Researcher: The target is a putative copine, possibly just one domain of it, with this sequence: MGGSSSKQTSPKQSTKSNTSVKTADTRKMIPDNYQTMEELQQGLREAGLESSNLILGIDYTKSNTWTGQRSFGGQCLHTINPQDPTFNPYQKVIDIIGRTLDPFDDDHLIPVYGFGDITTTNKSIFSFLPNDAPCNGFGHVLQRYNEITPSVQMSGPTNFAPLINKTIDIVRKTQAYHILVIIADGQVDNEKATKAAIEQASNYPISIICIGVGDGPFDKMETFDDELGNSKFDNFNFVNFNKVIGPRVENPDIAFAVAALQEVPIQYMCCKKLGYF

The starting design is a 68-residue minibinder: SKLTREDVENALEAFESEAKKKFEYIKFVLKEVDGDRAIRIAIVVLNILRESKIELVKIFEKYLKEHQ

Computed backbone of the complex, before any changes:
């Protein structure tokens, strides 16, 4: 287990509704019944989120070509079809998270990195823009994603550590709360390196949200969410995209945004309490 | 330009990683999906693995040819 109730820096929210640190193991840091994006944004504000800065990491490992057999019609998860306005899972996550967090971002500058391609493998990352420049708004992120993705030669192995370390470097320079969103289609190689990077990141005002797209399995990602290890606070959360955004969900975009961001306000407040910003 | 020994070793490491992911995925699908659908998905993924092995062999052979 792990995720919600075993963490020393877990929610110190009002004692009212969220005393449910019970065996049910739910992460209901904000209500989950919002009907509009504006209601969700207001709920995040009321829970204590004042500002945040977004960094994105995009998984370009070769497994993306075959982990959509069940969930994406056998298509590569990075498929971009100019004849079909339907978003692939990566585009959907970028769009939903970008729209939700836009009011909380002071400058709308979003550093975006890819990993796991033939040039980076498990050892480095590449930036979506030259000279390590951030994108200007999530619309620009989507534009750059669409421009570069068809030409990326996907490879592996998978390692989140270089991306997390880059995030630490950025946060060290800015001393502001950041949310790193990692969009990935599954398992990391050598869990040890990723776990160590997550623990190191807990010394900084960084929340890490890993969003699993495609068919799974995601058991190793769930382990990172469940196990605090030596982290200073519970800074890592995993969300299975397809499990949350099913066809029977009334407001799938809102449901996903809640699932992805519901622990962010308490993590933000925990970072303030720890003196990280 | 010529392949280096490092290029070949990186290709092997990537292949090993992807092969492990494919077997884990196949086991997962066989557990979660009933009937013939699970087998059909497994065959697709196994064919992709076969093609990846062929490409890895070509990389090894290209290295040898370039360093004759």
């Amino acid at each position: 287990m792990g995720g919600s109730s075993s963490k020393q820096t877990s929610p110190k929210q009002s004692t009212k509704s969220n005393t449910s640190v019970k065996t049910a193991d739910t992460r209901k840091m904000i209500p989950d019944n919002y009907q509009t994006m504006e209601e969700l944004q207001q709920g995040l504000r009321e829970a204590g989120l004042e500002s945040s800065n977004l960094i994105l990491g995009i998984d370009y490992t070769k497994s993306n070509t075959w982990t959509g057999q069940r969930s994406f019609g056998g298509q590569c998860l990075h498929t971009i079809n100019p004849q079909d306005p339907t978003f692939n899972p990566y585009q959907k996550v970028i769009d939903i998270i970008g729209r939700t967090l836009d009011p909380f971002d002071d400058d709308h500058l979003i550093p975006v990195y890819g990993f796991g391609d033939i040039t980076t493998t498990n050892k480095s990352i590449f930036s979506f823009l030259p000279n390590d420049a951030p994108c200007n708004g999530f619309g620009h992120v989507l534009q750059r994603y669409n421009e570069i993705t068809p030409s990326v030669q996907m490879s592996g192995p998978t390692n989140f550590a270089p991306l997390i370390n880059k995030t630490i470097d950025i946060v060290r320079k800015t001393q502001a709360y950041h949310i790193l969103v990692i969009i990935a289609d599954g398992q990391v190689d050598n869990e040890k390196a990723t776990k160590a990077a997550i623990e190191q990141a807990s010394n900084y005002p960084i929340s890490i949200i890993c969003i699993g797209v495609g068919d799974g399995p995601f058991d190793k990602m769930e382990t990172f969410d469940d196990e605090l290890g030596n982290s200073k606070f519970d800074n890592f959360n995993f969300v299975n995209f397809n499990k949350v955004i099913g066809p029977r969900v009334e407001n799938p975009d809102i449901a996903f945004a809640v699932a992805a961001l519901q622990e962010v306000p308490i993590q933000y407040m925990c970072c303030k309490k720890l003196g990280y910003f | 330009s010529k392949l280096t020994r490092e290029d070949v070793e990186n290709a092997l490491e990537a292949f090993e990683s992807e092969a492990k992911k494919k077997f884990e995925y196949i086991k997962f699908v066989l557990k979660e999906v009933d009937g013939d659908r699970a087998i059909r998905i497994a065959i697709v993924v196994l064919n992709i693995l076969r093609e990846s092995k062929i490409e890895l062999v070509k990389i090894f052979e290209k290295y040898l040819k370039e360093h004759q």

How does it sit?

Modeller: All structures and binding outcomes here are computed predictions, not measurements. The binder's first helix runs from target Lys123, past Pro157 and Asp189, to Pro217. Its second helix meets target Gln69, and both helices rest against target Trp66.

Researcher: What does Lys21→Ser do in the first helix?

Modeller: It is expected to reduce affinity sharply. Binder Lys21 lies against target Trp66 and hydrogen-bonds to Thr158, whereas the serine variant has no reliable placement. Serine is probably too short to reach these partners.

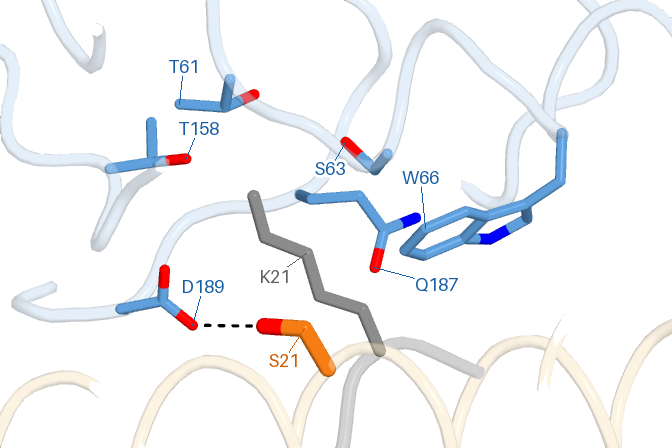
Lys21→Ser near target Trp66 and Thr158, with the old side chain gray, the new one orange and target residues blue. Each close-up shows one of several predicted models, with close polar atoms joined by dashes; the text follows the consensus of the predictions, so the two can differ.

Researcher: And Ile41→Val, in the second helix?

Modeller: That is expected to hurt. Both side chains touch target Gln69, but valine offers less surface, which may loosen the fit. Binder Glu18 also loses its hydrogen bond to the backbone of target Ser63.

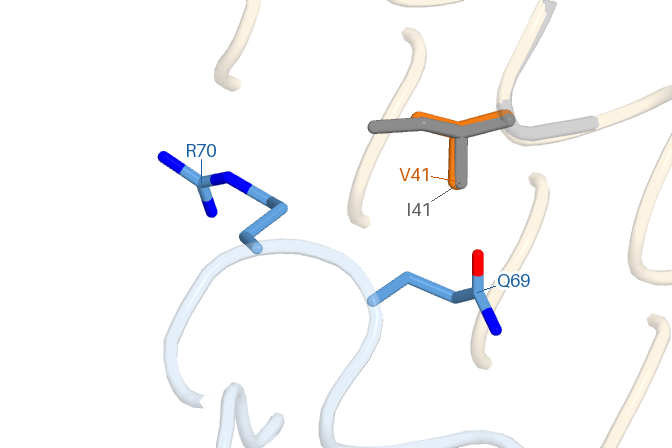
Ile41→Val beside target Gln69 and Arg70.

Researcher: What about Glu18→Tyr/Glu24→Phe, both in the first helix?

Modeller: The pair is expected to hurt badly. Binder Glu18 contacts target Lys62 and Ser63, and Glu24 forms a salt bridge with target Lys220. With aromatics there, no convincing complex emerges. Removing acids near lysines is a plausible cause, though neither edit is isolated.

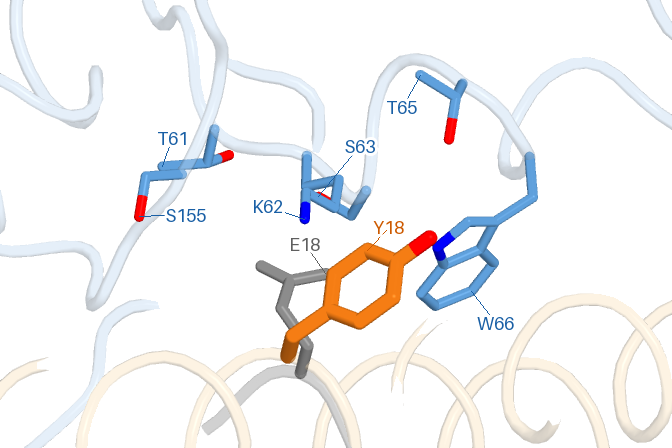
Glu18→Tyr near target Lys62 and Ser63, with the variant overlaid on the earlier design's pose.

Researcher: How does Asn10→Asp/Lys22→Met/Val45→Leu fare?

Modeller: This combination is expected to enhance affinity and becomes the running best. Early in the first helix, Asp10 turns a hydrogen bond with target Lys123 into a salt bridge, and binder Glu6 joins in. Met22 stays against target Trp66, while Leu45, in the second helix, keeps Trp66 and adds Gln69. Binder Glu24 loses its salt bridge. Better charge pairing may contribute, but the edits share the credit.

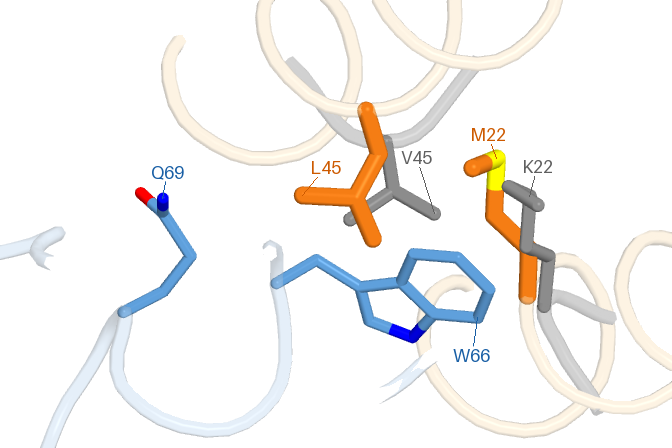
Val45→Leu and Lys22→Met beside target Trp66 and Gln69.

Researcher: From there, Ala14→Leu/Lys21→Glu/Arg37→Asn?

Modeller: Affinity is expected to fall. At first-helix position 14, alanine touches target Ser155 and Gly156, but leucine keeps only Gly156. Glu21 trades the hydrogen bond to target Thr158 for contact with Gln187, and Asn37, in the second helix, gives up a faint contact with target Arg70. The salt bridges to Lys123 vanish too, suggesting that the first helix shifts.

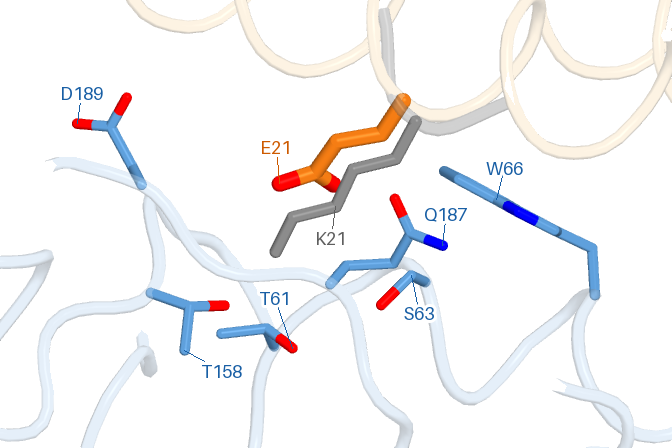
Lys21→Glu near target Thr158, Gln187 and Asp189.

Researcher: What happens with Ala14→Gly/Glu18→Arg?

Modeller: It is expected to hurt severely, leaving no dependable binding pose. Binder Ala14 sits against target Ser155 and Gly156, and Glu18 hydrogen-bonds to the backbone of Lys62 and Ser63. Glycine tends to destabilize helices, and arginine brings positive charge toward Lys62, so either could be responsible.

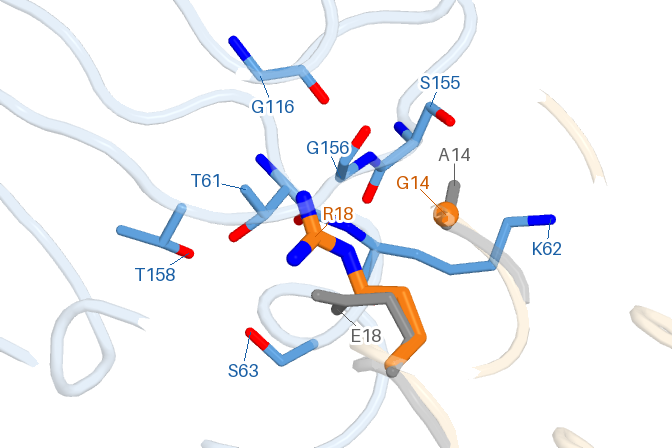
Glu18→Arg and Ala14→Gly near target Lys62, Ser155 and Gly156, superimposed on the earlier design's pose.

Researcher: And Lys21→His/Met22→Ala?

Modeller: These edits are expected to help, and both are carried forward. Binder His21 leaves target Thr158 to nestle against Gln187 and Val188 and hydrogen-bond to Asp189. Ala22 still touches target Trp66. Binder Lys20 gains a salt bridge to Asp189, while Glu18 exchanges its backbone hydrogen bonds for a salt bridge to Lys62 and contact with Trp66. A compact polar ring seems to suit this loop, although alanine may contribute too.

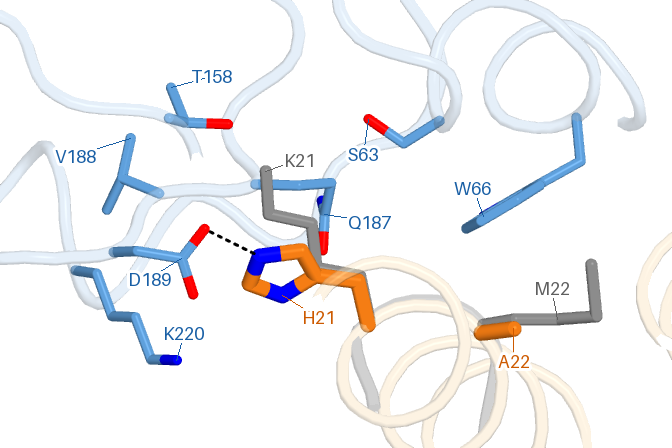
Lys21→His and Met22→Ala among target Trp66, Gln187, Val188 and Asp189.

Researcher: What comes of Glu13→Asp/Ala22→Glu, in the first helix?

Modeller: They are expected to reduce affinity. Binder Glu13 rests on target Pro157, which the shorter aspartate only grazes. Glu22 keeps contact with target Trp66 and adds a hydrogen bond, but binder Glu18 loses Trp66 and Lys20 loses Asp189. The new bond apparently does not make up for the losses.

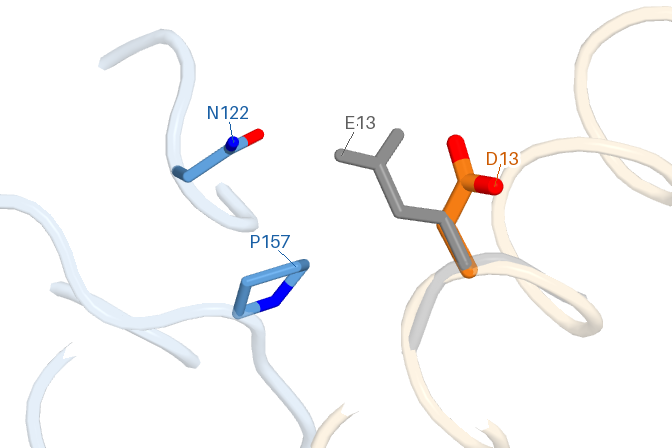
Glu13→Asp beside target Asn122 and Pro157.

Researcher: And restoring two starting residues with Asp10→Asn/Ala22→Lys?

Modeller: That is expected to hurt a great deal. Binder Asn10 makes just a hydrogen bond to target Lys123, and Glu6 loses its salt bridge there too. Lys22 touches target Trp66 as alanine does, but binder Ile48 loses that contact. This supports keeping Asp10 and Ala22 together, without showing which matters more.

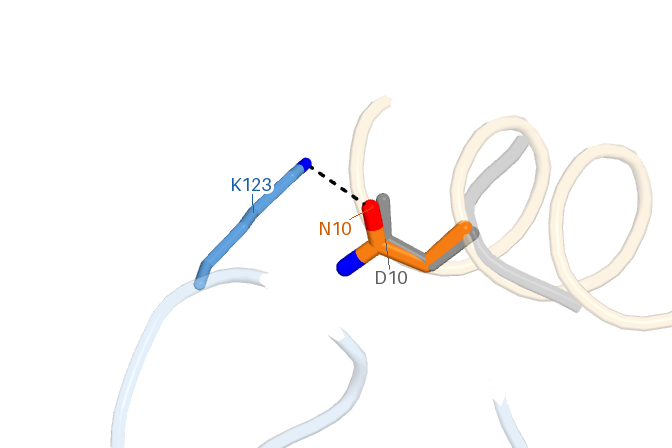
Asp10→Asn beside target Lys123.

Researcher: What of Glu6→Gln/Phe28→Tyr, at opposite ends of the first helix?

Modeller: Affinity is expected to stay about the same, so the running best stands. Binder Gln6 gives up the salt bridge and only brushes target Lys123. Tyr28 keeps the ring against target Gly216 and Pro217 and adds a hydrogen bond to the Asp215 backbone. The effects may cancel, or both may be small.

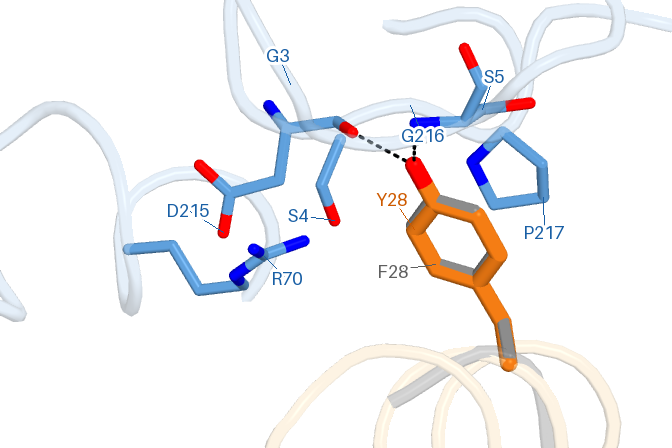
Phe28→Tyr beside target Asp215, Gly216 and Pro217.

Researcher: How about Ala14→Tyr/His21→Tyr?

Modeller: A large drop in affinity is expected. Binder Tyr14 spreads from target Gly156 onto Lys62, Ser155 and Pro157. Tyr21 abandons Gln187, Val188 and Asp189 for Ser63, Trp66, Thr67 and Gly186, hydrogen-bonding to the Asp185 backbone. Meanwhile binder Glu18 loses its packing and Lys20 its salt bridge. The big rings seem to gain contacts at their neighbours' expense.

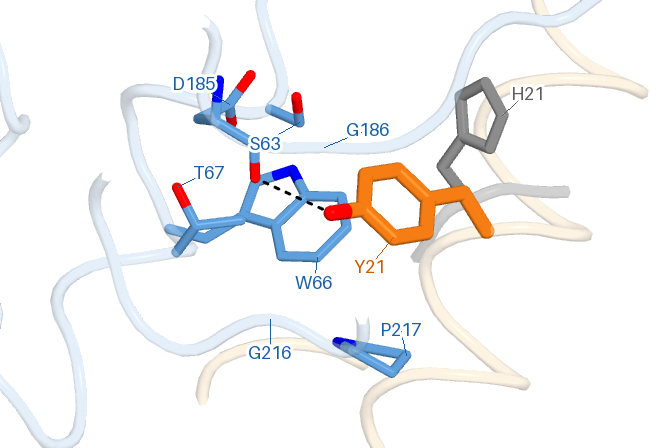
His21→Tyr near target Trp66, Asp185 and Gly186.

Researcher: And Ser17→Arg/Lys20→Tyr/Val44→Thr?

Modeller: This set is expected to reduce affinity greatly. Midway along the first helix, Ser17 and Lys20 both bond to target Asp189. Arg17 keeps only the contact with Pro157, and Tyr20 merely skims Lys220. In the second helix, Thr44 hardly meets target Gln69, just like valine. Losing these bonds to Asp189, along with the salt bridges to Lys123, plausibly explains the result.

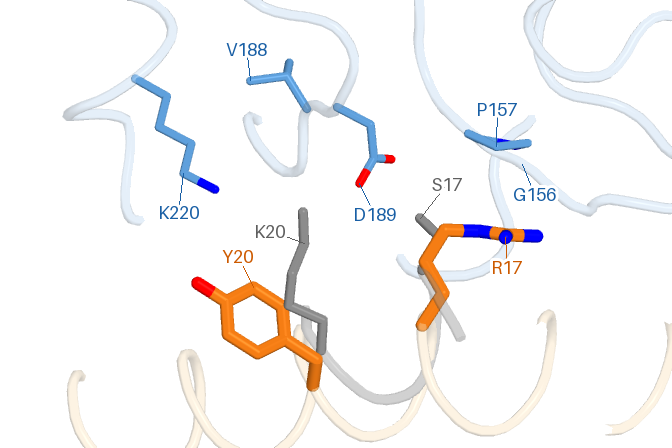
Ser17→Arg and Lys20→Tyr near target Pro157, Asp189 and Lys220.

Researcher: What does Ser17→Met do alone?

Modeller: It is expected to hurt substantially. Methionine touches target Pro157 and Asp189 but cannot replace serine's hydrogen bond. Binder Lys20 also loses Asp189, and Ala14 loses Gly156. Taken with the arginine variant, this suggests that the site needs a small polar side chain.

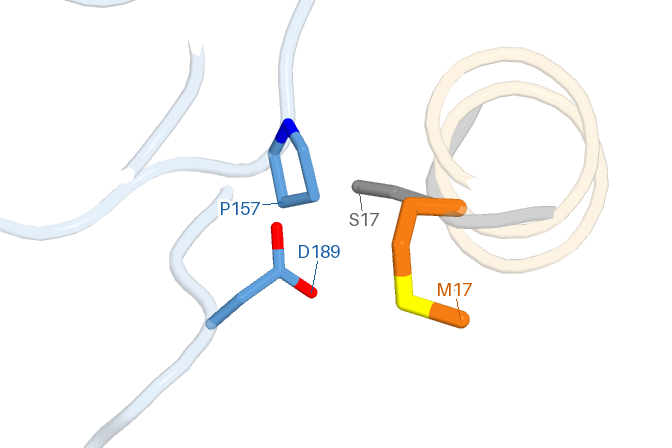
Ser17→Met beside target Pro157 and Asp189.

Researcher: What about Glu13→Ile/Ala14→Tyr/Ile48→Trp?

Modeller: Together they are expected to weaken binding considerably. Binder Ile13 scarcely reaches target Pro157, where glutamate rests. Tyr14 again extends to target Lys62, and Trp48, in the second helix, adds Lys62 to its Trp66 contact. Binder Glu18 loses both of those partners, so the rings may be crowding it out.

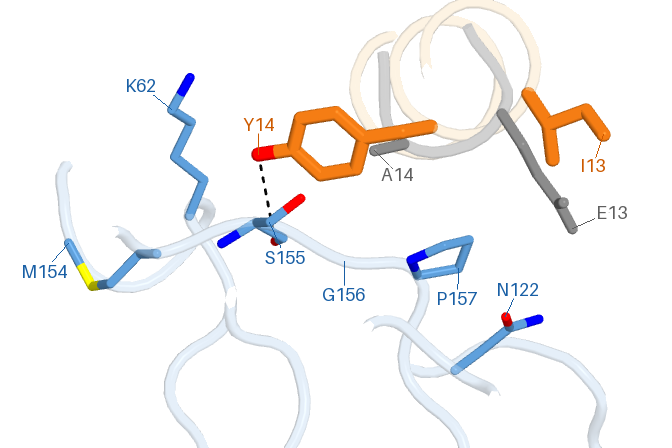
Ala14→Tyr and Glu13→Ile near target Lys62, Gly156 and Pro157.

Researcher: And Leu45→Val, back to the starting residue?

Modeller: It is expected to help, and becomes the running best. Valine still touches target Trp66, while binder Tyr25, Val44 and Ile48 gain contacts with target Thr67, Gln69 and Thr65, respectively. Although binder Glu18 loses its salt bridge, the smaller side chain may let the helices settle closer. The earlier gain with leucine may therefore have come from its companion edits.

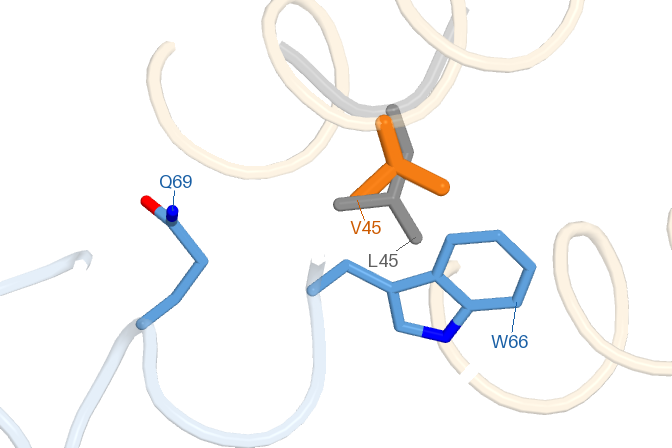
Leu45→Val beside target Trp66 and Gln69.

Researcher: What does Phe28→Gln do?

Modeller: It is expected to make little difference and is not kept. Binder Gln28 retains target Pro217 but lets go of Gly216, while binder Glu32 gains a salt bridge with target Arg70. An aromatic ring seems dispensable here.

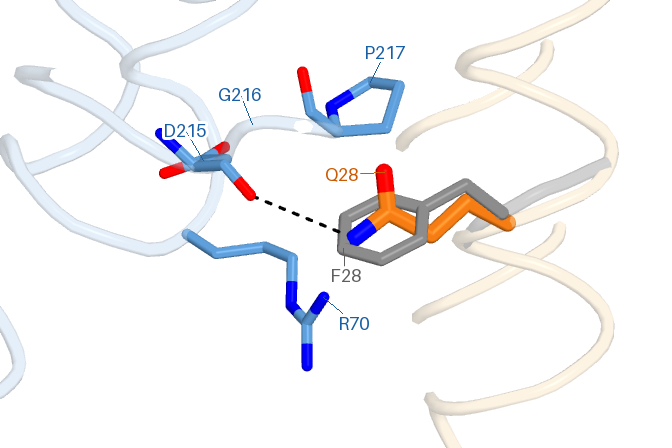
Phe28→Gln near target Arg70, Gly216 and Pro217.

Researcher: Which design is best overall?

Modeller: The one carrying Asn10→Asp/Lys21→His/Lys22→Ala. It has a confidently modelled interface and is expected to bind far better than the start. Its sequence is: SKLTREDVEDALEAFESEAKHAFEYIKFVLKEVDGDRAIRIAIVVLNILRESKIELVKIFEKYLKEHQ

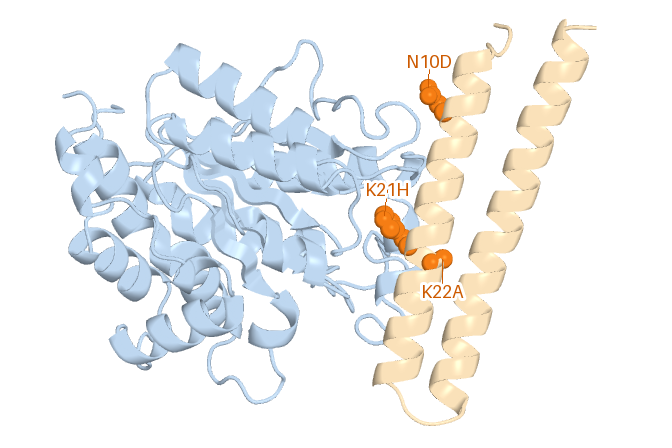
The final complex, with the target pale blue, the binder pale orange and side chains that differ from the start as orange spheres.

Researcher: So what does this target want from a binder?

Modeller: The predictions favor acidic residues facing target Lys123, particularly binder Asp10, and a polar cluster around target Asp189: small Ser17, positive Lys20 and the compact ring of His21. They favor modest nonpolar side chains against target Trp66, namely binder Ala22, Val45 and Ile48, with Tyr25 spanning Trp66 and Asp215 and Ile41 meeting Gln69. Binder Glu13, Ala14 and Glu18 are best retained near target Pro157, Gly156 and Lys62, while position 28 is tolerant.

They disfavor long side chains at binder position 17, serine at 21 and valine at 41. Bulky rings at 14, 18 or 21 also look risky, though that evidence comes from combined edits. Throughout, an added contact is worth little if it costs the neighbours theirs.